Designing a minibinder for a Nocardioides protein

The target is a pyridoxamine 5'-phosphate oxidase family protein from unclassified Nocardioides.

Target sequence: MSDTGRLVDIDATESWALVGQQSVCRIAWTSGDGPVVIPVNHVVHDGALWVRTTAYSKMVREVDDVRVAVLVDDLDRTTHLGWSVQLRGIAQVHYHAEEVPEPVRALQTWAPGTRALWVELQPDQVTGRRLVADG

Starting binder sequence: PSEEVRELVMEYHEAFVEALAGMDDPEDRELYEQAKGMSKEEFVDFFFEQFGLEEDATPEEVGRILVKFIRSARRLAAQ

A model of the two together, with the target as the first chain:
Amino acid sequence: MSDTGRLVDIDATESWALVGQQSVCRIAWTSGDGPVVIPVNHVVHDGALWVRTTAYSKMVREVDDVRVAVLVDDLDRTTHLGWSVQLRGIAQVHYHAEEVPEPVRALQTWAPGTRALWVELQPDQVTGRRLVADG
Amino acid sequence: PSEEVRELVMEYHEAFVEALAGMDDPEDRELYEQAKGMSKEEFVDFFFEQFGLEEDATPEEVGRILVKFIRSARRLAAQ
Repeated sequence: MSDTGRLVDIDATESWALVGQQSVCRIAWTSGDGPVVIPVNHVVHDGALWVRTTAYSKMVREVDDVRVAVLVDDLDRTTHLGWSVQLRGIAQVHYHAEEVPEPVRALQTWAPGTRALWVELQPDQVTGRRLVADG
Repeated sequence: PSEEVRELVMEYHEAFVEALAGMDDPEDRELYEQAKGMSKEEFVDFFFEQFGLEEDATPEEVGRILVKFIRSARRLAAQ
């Protein structure tokens, strides 16, 4: 971050709007040998963040009913201005499409021959920050 | 998979099939039709392929998946 900016808080409504404008997030959790973080595609629906993944992944195996953190950001590489949003809460894995809202289910999968699973995060903490130019 | 894991999956074959019998979603109906036609030994390999499990999956991991999958299917079918 450069000295040319001012850091301000973003309220929850704006934070969710910004998260919904992005299609990739970073999800982090505690694994047996330390923290893990990976990029995944996400969608936002009705106050929850949803991740589509393959039926078997390290994430699916380890995050069900576990506290996770999700970071979404958009920072300009030249000015370093932009925003970040952190979402924290307990994640849930869904094994059946009937558990998933229809707009969320419409996303396509790239893994033919294996079943898609969904990870849902209804966060208990939403923290948004924006670095804006002074003046 | 280990012999312990194979035995665990075989033990759940009938419950898995019965839980899916009342499901309406096409993917669950397809899963039901495939699984009900299998021997218990065939079901082990099928289950591992469908859920993308690796040979080092532990009984604890496999058990959690089986129980949650079956419990969720039963809940949805009862709606």

All structures and binding outcomes here are computed predictions, not measurements.

What happens when the binder takes Q to Y at position 50 and I to T at position 65? Q50, in helix 3, grazes the target's A55 and G113 to R115, while I65, in helix 4, rests on target Y95. The design underperforms its parent, the starting binder, in silico. Y50 hydrogen-bonds to target R115 and T65 to target Y56, but these bonds may not repay the lost hydrophobic contact with Y95.

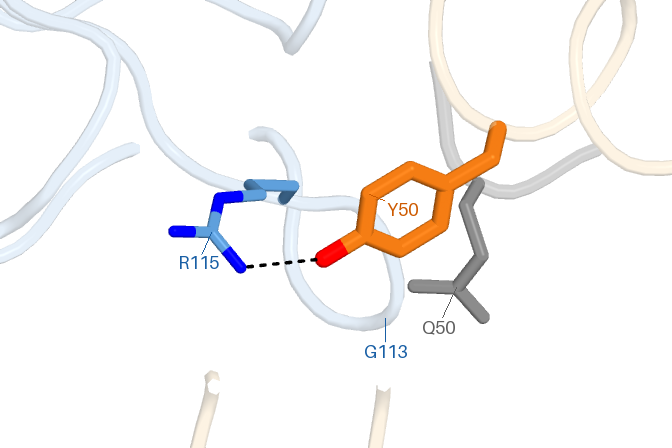
Q to Y at position 50 beside target G113 and R115, with the old side chain gray, the new one orange and target residues blue. Here and below, any dashes link polar atoms that lie close in one sampled model; the text goes by what most predictions agree on, which may be fewer bonds.

How about M to L at position 23, E to Q at 27 and K to R at 68? M23 lies against target H96, E27 brushes target R115, and K68 engages the target's D64, Y95 and V93 backbone. In silico, this underperforms the parent. Despite new contacts, including R68 with target D65 and Q27 with target W110, the V93 hydrogen bond disappears, L23 scarcely reaches H96, and binder R75 loses target E99. Any of these losses could contribute.

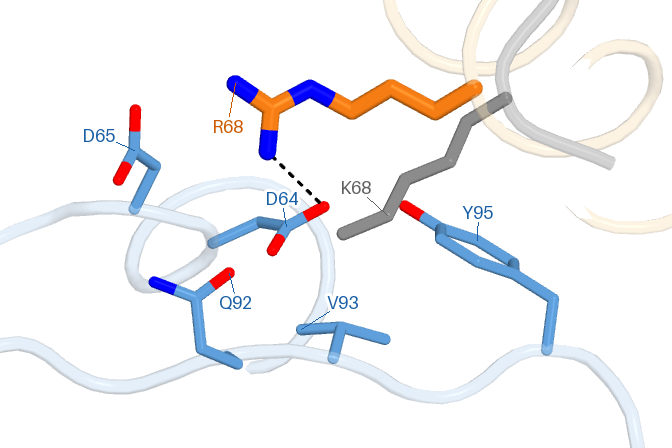
K to R at position 68, with target D64, D65, V93 and Y95.

Does D to S at position 28 matter? This helix 2 aspartate hydrogen-bonds to target H96. The design matches the parent in silico and, as with any tie, the parent stays. Serine finds no lasting contact, suggesting the bond is dispensable here.

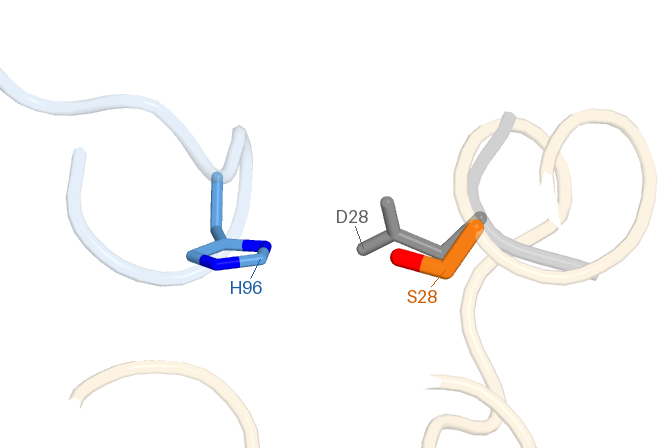
D to S at position 28, with target H96.

What about F to V at position 69? In helix 4, F69 lies against target Y95 and H96, also bonding to H96 through its backbone. Computed performance is unchanged. Valine retains the Y95 contact and backbone bond, while binder D28 and S72 add contacts to H96, perhaps compensating for the missing ring.

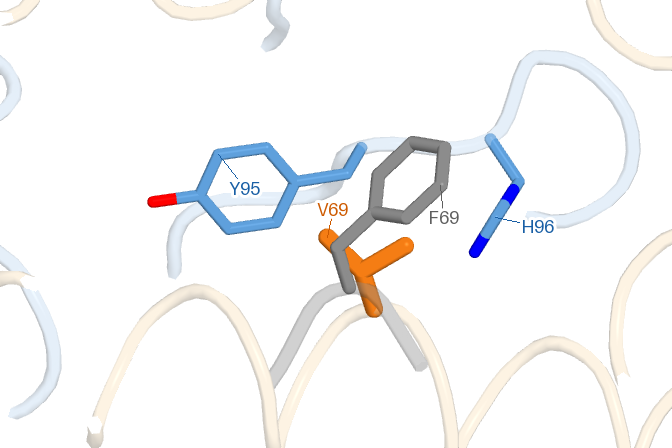
F to V at position 69, with target Y95 and H96.

What comes of D to N at position 25, F to L at 51 and R to M at 64? The original residues meet target E98, Y95 and, faintly, R61, respectively. The design draws level with the parent in silico. N25 touches target A97 and E98, L51 shifts to target L117, and M64 has no steady partner, possibly an even exchange overall.

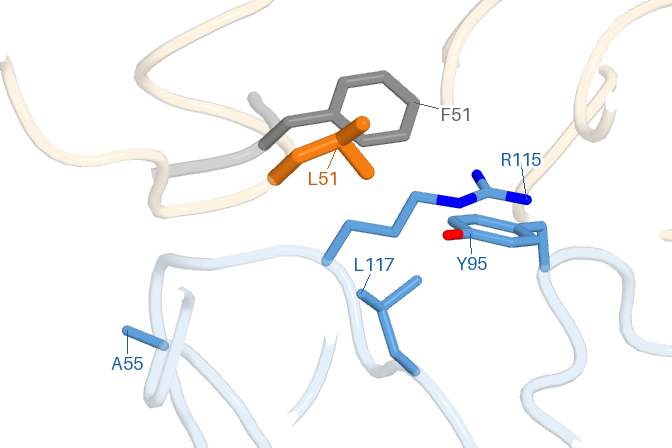
F to L at position 51, with target A55, Y95, R115 and L117.

How does the binder respond to E to A at position 27 and L to V at 53? E27 only skims target R115, while the loop residue L53 leans on target Y56. Little changes in silico. A27 stays marginal and V53 loses steady contact, a loss that a new salt bridge from binder E54 to target R61 may offset.

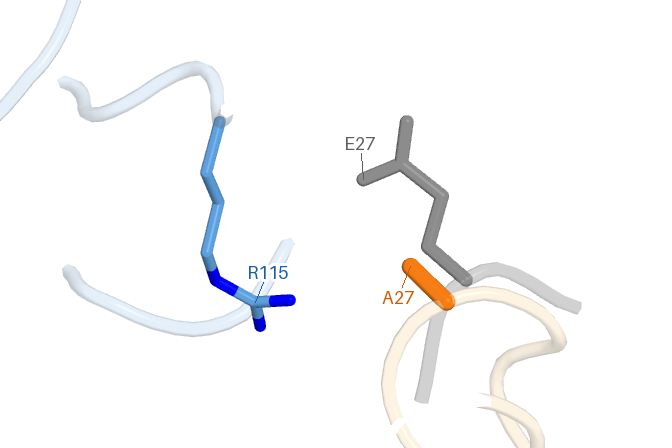
E to A at position 27, with target R115.

What if E to A at position 27 comes with I to M at 65? Here the old contacts are E27's light touch on target R115 and I65's packing against target Y95. This design outperforms the parent in silico, and both substitutions carry forward. The partners stay the same, so contacts do not explain the gain. Flexible methionine may fit the tyrosine ring better, but neither substitution is tested alone.

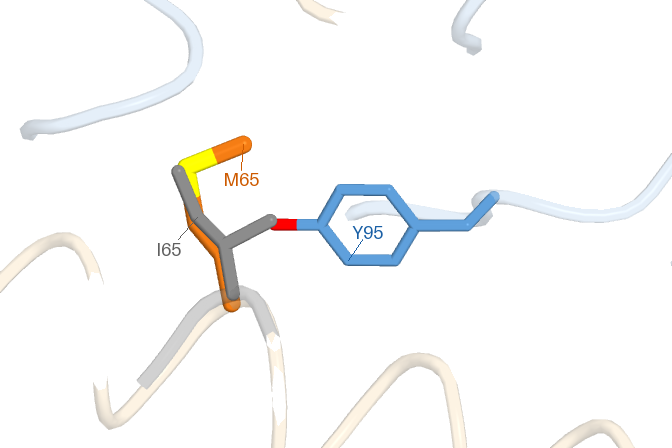
I to M at position 65, with target Y95.

What follows from E to Y at position 54, S to K at 72 and L to R at 76? E54 grazes target K58 and R61, S72 grazes target H96 and E99, and L76 nestles against target H96, E98 and E99. The design severely underperforms in silico, with no reliable binding pose. Losing leucine's packing is a plausible cause, though the three effects cannot be separated.

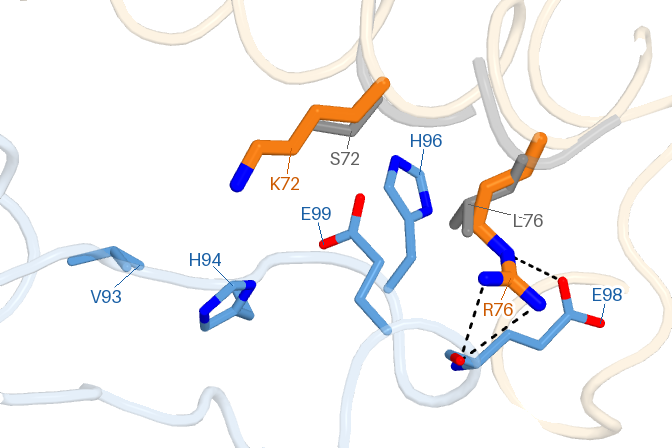
L to R at position 76 and S to K at 72, with target H96, E98 and E99.

What does S to R at position 72 do alone? The serine, in helix 4, sits just within reach of target H96 and E99. The result is a tie in silico. Arginine forms a salt bridge with E99, but the cost of taking both charges partly out of water may cancel the benefit.

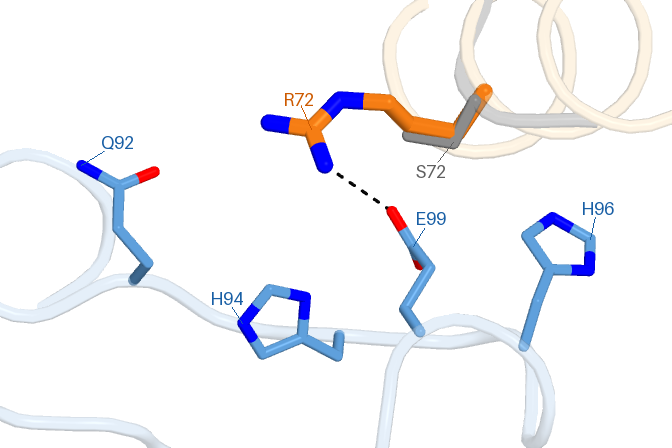
S to R at position 72, with target Q92, H94, H96 and E99.

How do D to N at position 28, E to F at 61 and F to I at 69 fare? In this parent, D28 bonds to target H96 and R115, E61 brushes target R61, and F69 covers target Y95 and H96. Together they underperform in silico. F61 packs against target Y56 and R61, but N28 keeps only a hydrogen bond to R115, I69 stops packing against H96, and binder D56 loses its salt bridge to R61. The lost charge pairs may outweigh the added packing.

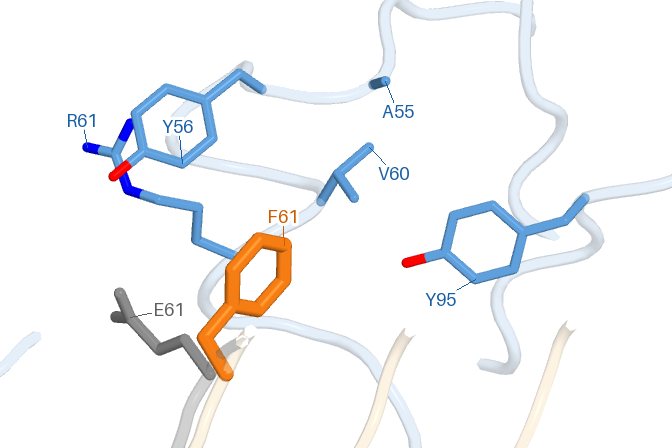
E to F at position 61, with target Y56, R61 and Y95.

What about E to D at position 61 with F to K at 69? Again, E61 lightly touches target R61, and F69 sits against target Y95 and H96. In silico the design underperforms by a wide margin and cannot be placed confidently on the target. Since valine is tolerated at 69, lysine's charge may be the trouble, although D61 could contribute.

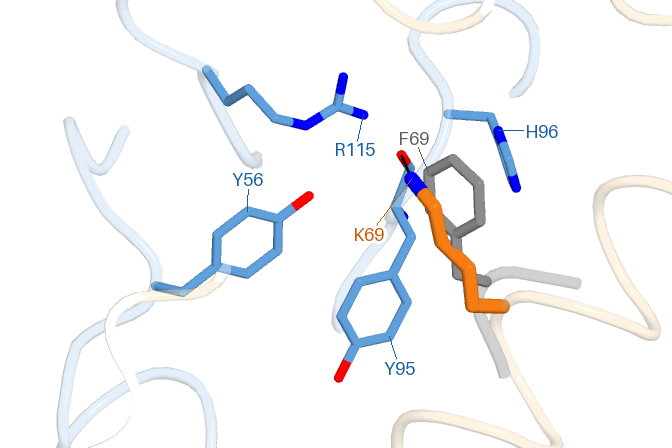
F to K at position 69, with target Y56, Y95, H96 and R115.

Where do D to E at position 28, Q to H at 50 and F to E at 51 lead? All three original residues meet target R115, Q50 only faintly, and D28 also bonds to target H96. The design underperforms the parent in silico. E51 takes over the salt bridge to R115, and backbone bonds form from H50 to R115 and E51 to target Y56. However, binder K68 loses its packing against target D64 and its bond to target V93, which may cost more.

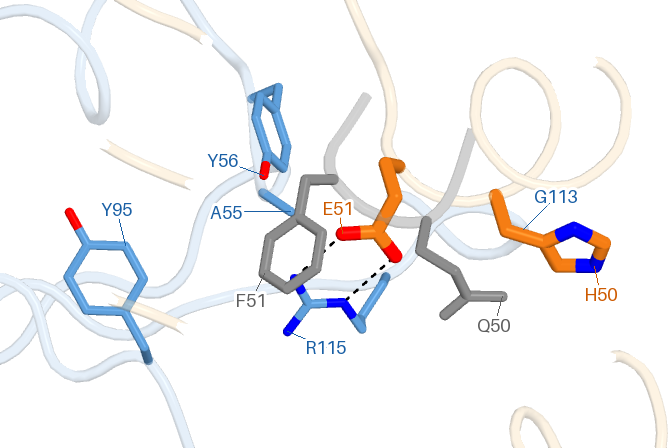
F to E at position 51 and Q to H at 50, with target Y56, Y95 and R115.

What if helix 4 takes F to H at position 69, S to A at 72 and L to E at 76? F69 and L76 together cover target Y95, H96, E98 and E99, with S72 contributing little. This underperforms heavily in silico, leaving no trustworthy pose. Two hydrophobic contacts turn polar, and E76 would face two target glutamates, so lost packing and repulsion are both candidates.

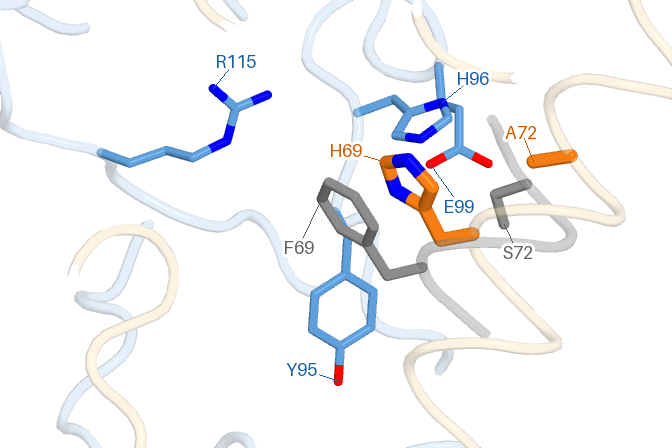
F to H at position 69 and S to A at 72, with target Y95, H96 and E99.

How about D to R at position 24, P to A at 59 and S to D at 72? The loop residue D24 sits near the like-charged target E98, P59 in helix 4 has no stable target contact, and S72 skims target H96 and E99. The design outperforms in silico and becomes the parent. R24 forms a salt bridge with E98, A59 stays off the interface, and D72 puts a negative charge near E99. Turning repulsion into attraction at 24 is an appealing explanation, but the gain belongs to the trio.

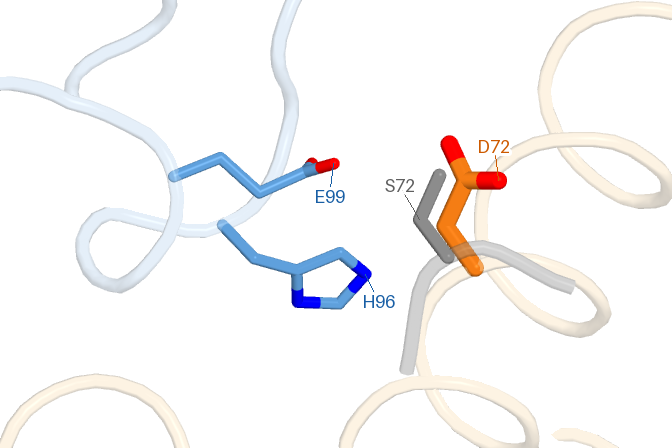
S to D at position 72, with target H96 and E99.

Does L to A at position 31 make a difference? The leucine, in helix 2, presses against target R115. Performance holds steady in silico. Alanine hardly reaches R115, but new contacts from binder residues 23 to 25 with target A97 and E98 may compensate.

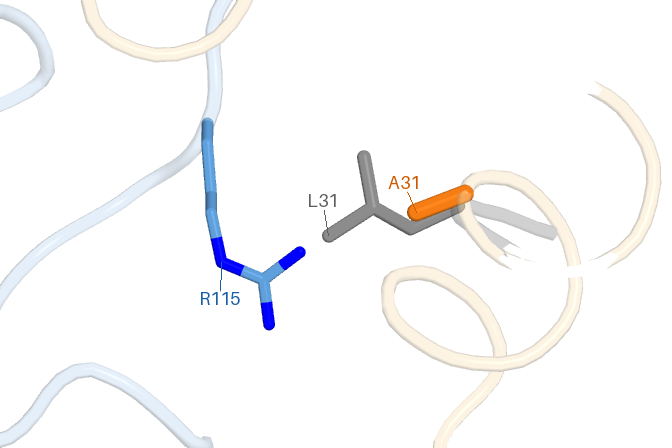
L to A at position 31, with target R115.

What happens with D to N at position 25 and D to L at 72? D25 now forms a salt bridge with target R105, and D72 lies near target E99. The design underperforms sharply in silico, and no dependable pose emerges. N25 appeared earlier in a tie, so either the newer R105 bridge matters or leucine suits this polar site poorly. The cause remains open.

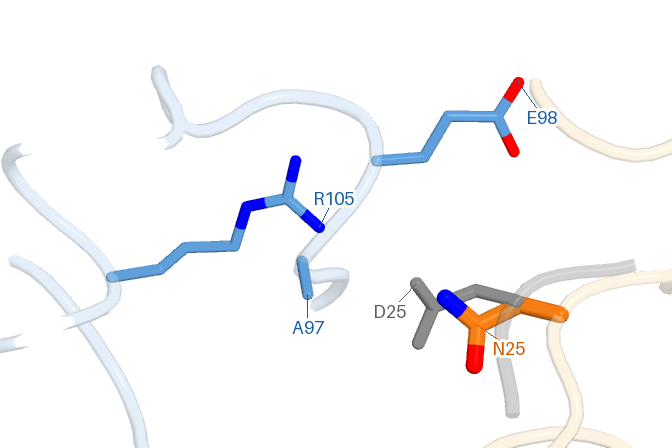
D to N at position 25, laid onto the parent's pose, with target A97, E98 and R105.

What does L to F at position 53 bring? In the current parent, L53 rests on target R61. The two designs perform alike in silico. F53 moves to target Y56, while binder Q50 loses its backbone bond to target R115 and F51 leaves target Y95, so gains and losses may cancel.

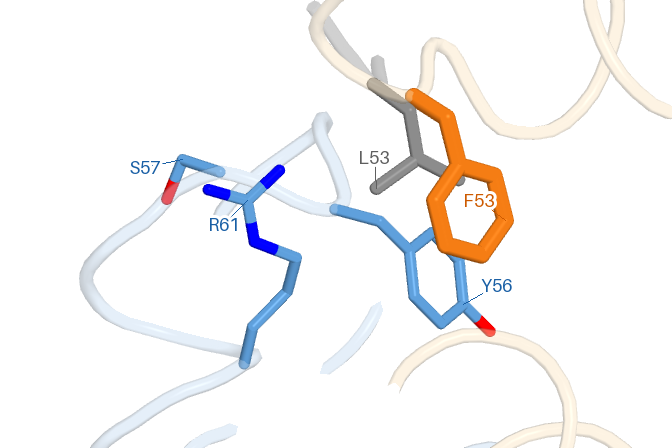
L to F at position 53, with target Y56, S57 and R61.

And L to V at position 53, replacing the same leucine against target R61? This design outperforms the parent in silico and is kept. V53 packs against target Y56, binder G52 forms a backbone bond with Y56, and binder E54 engages target S57 and K58, although F51 again leaves Y95. The smaller side chain may let the two loops settle together. Valine here was earlier part of a tie, so its benefit appears to depend on the surrounding sequence.

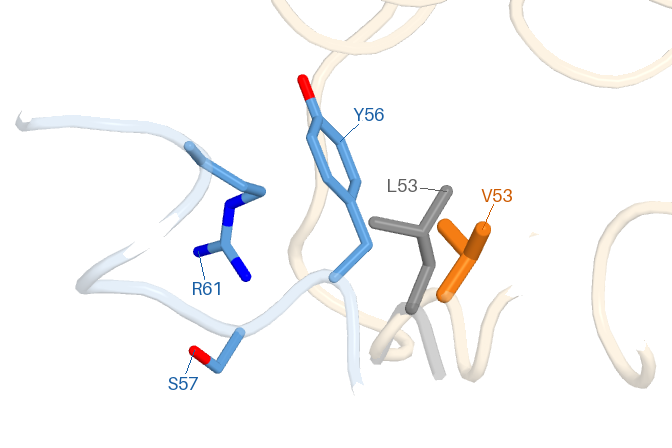
L to V at position 53, with target Y56, S57 and R61.

That design is the best overall and far outperforms the start in silico, with a confidently predicted interface. It carries D to R at position 24, E to A at 27, L to V at 53, P to A at 59, I to M at 65 and S to D at 72.

Final binder sequence: PSEEVRELVMEYHEAFVEALAGMRDPADRELYEQAKGMSKEEFVDFFFEQFGVEEDATAEEVGRMLVKFIRDARRLAAQ

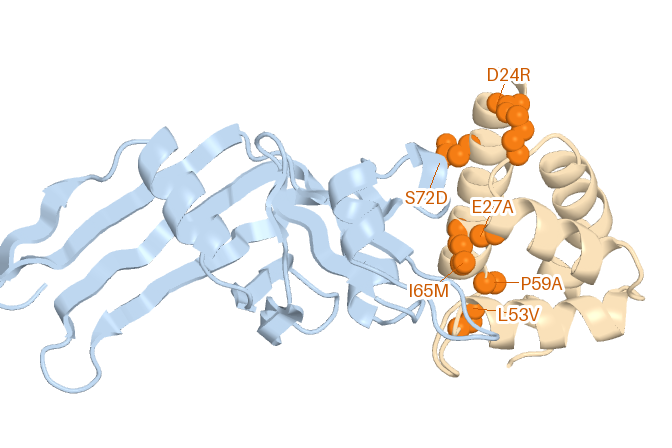
The final complex, with the target pale blue, the binder pale orange and side chains that differ from the start as orange spheres.

For this target, the predictions favor a hydrophobic face on helix 4, with binder M65, F69 and L76 covering target Y56, Y95, H96, E98 and E99. Valine is tolerated at 69, but every design that makes one of these three positions polar or charged underperforms, always alongside other substitutions. Beside that face, the predictions favor valine at 53, in a stretch where binder residues 50 to 52 make backbone bonds to target R115 and Y56, and F51 lies against target R115 and L117.

Around this core, the modelled interface pairs opposite charges. Acidic binder residues meet target arginines: D25 with R105, D28 with R115, and E54, D56 and E61 with R61. Binder K68 and R75 answer target D64 and E99, and both designs seen to lose K68's bond to target V93 underperform. Arginine at 24 and aspartate at 72 belong to a favored combination, though R24's salt bridge is not among the final contacts. The predictions argue against trading existing packing for extra polar contacts, since a new salt bridge or hydrogen bond does not by itself ensure better computed binding.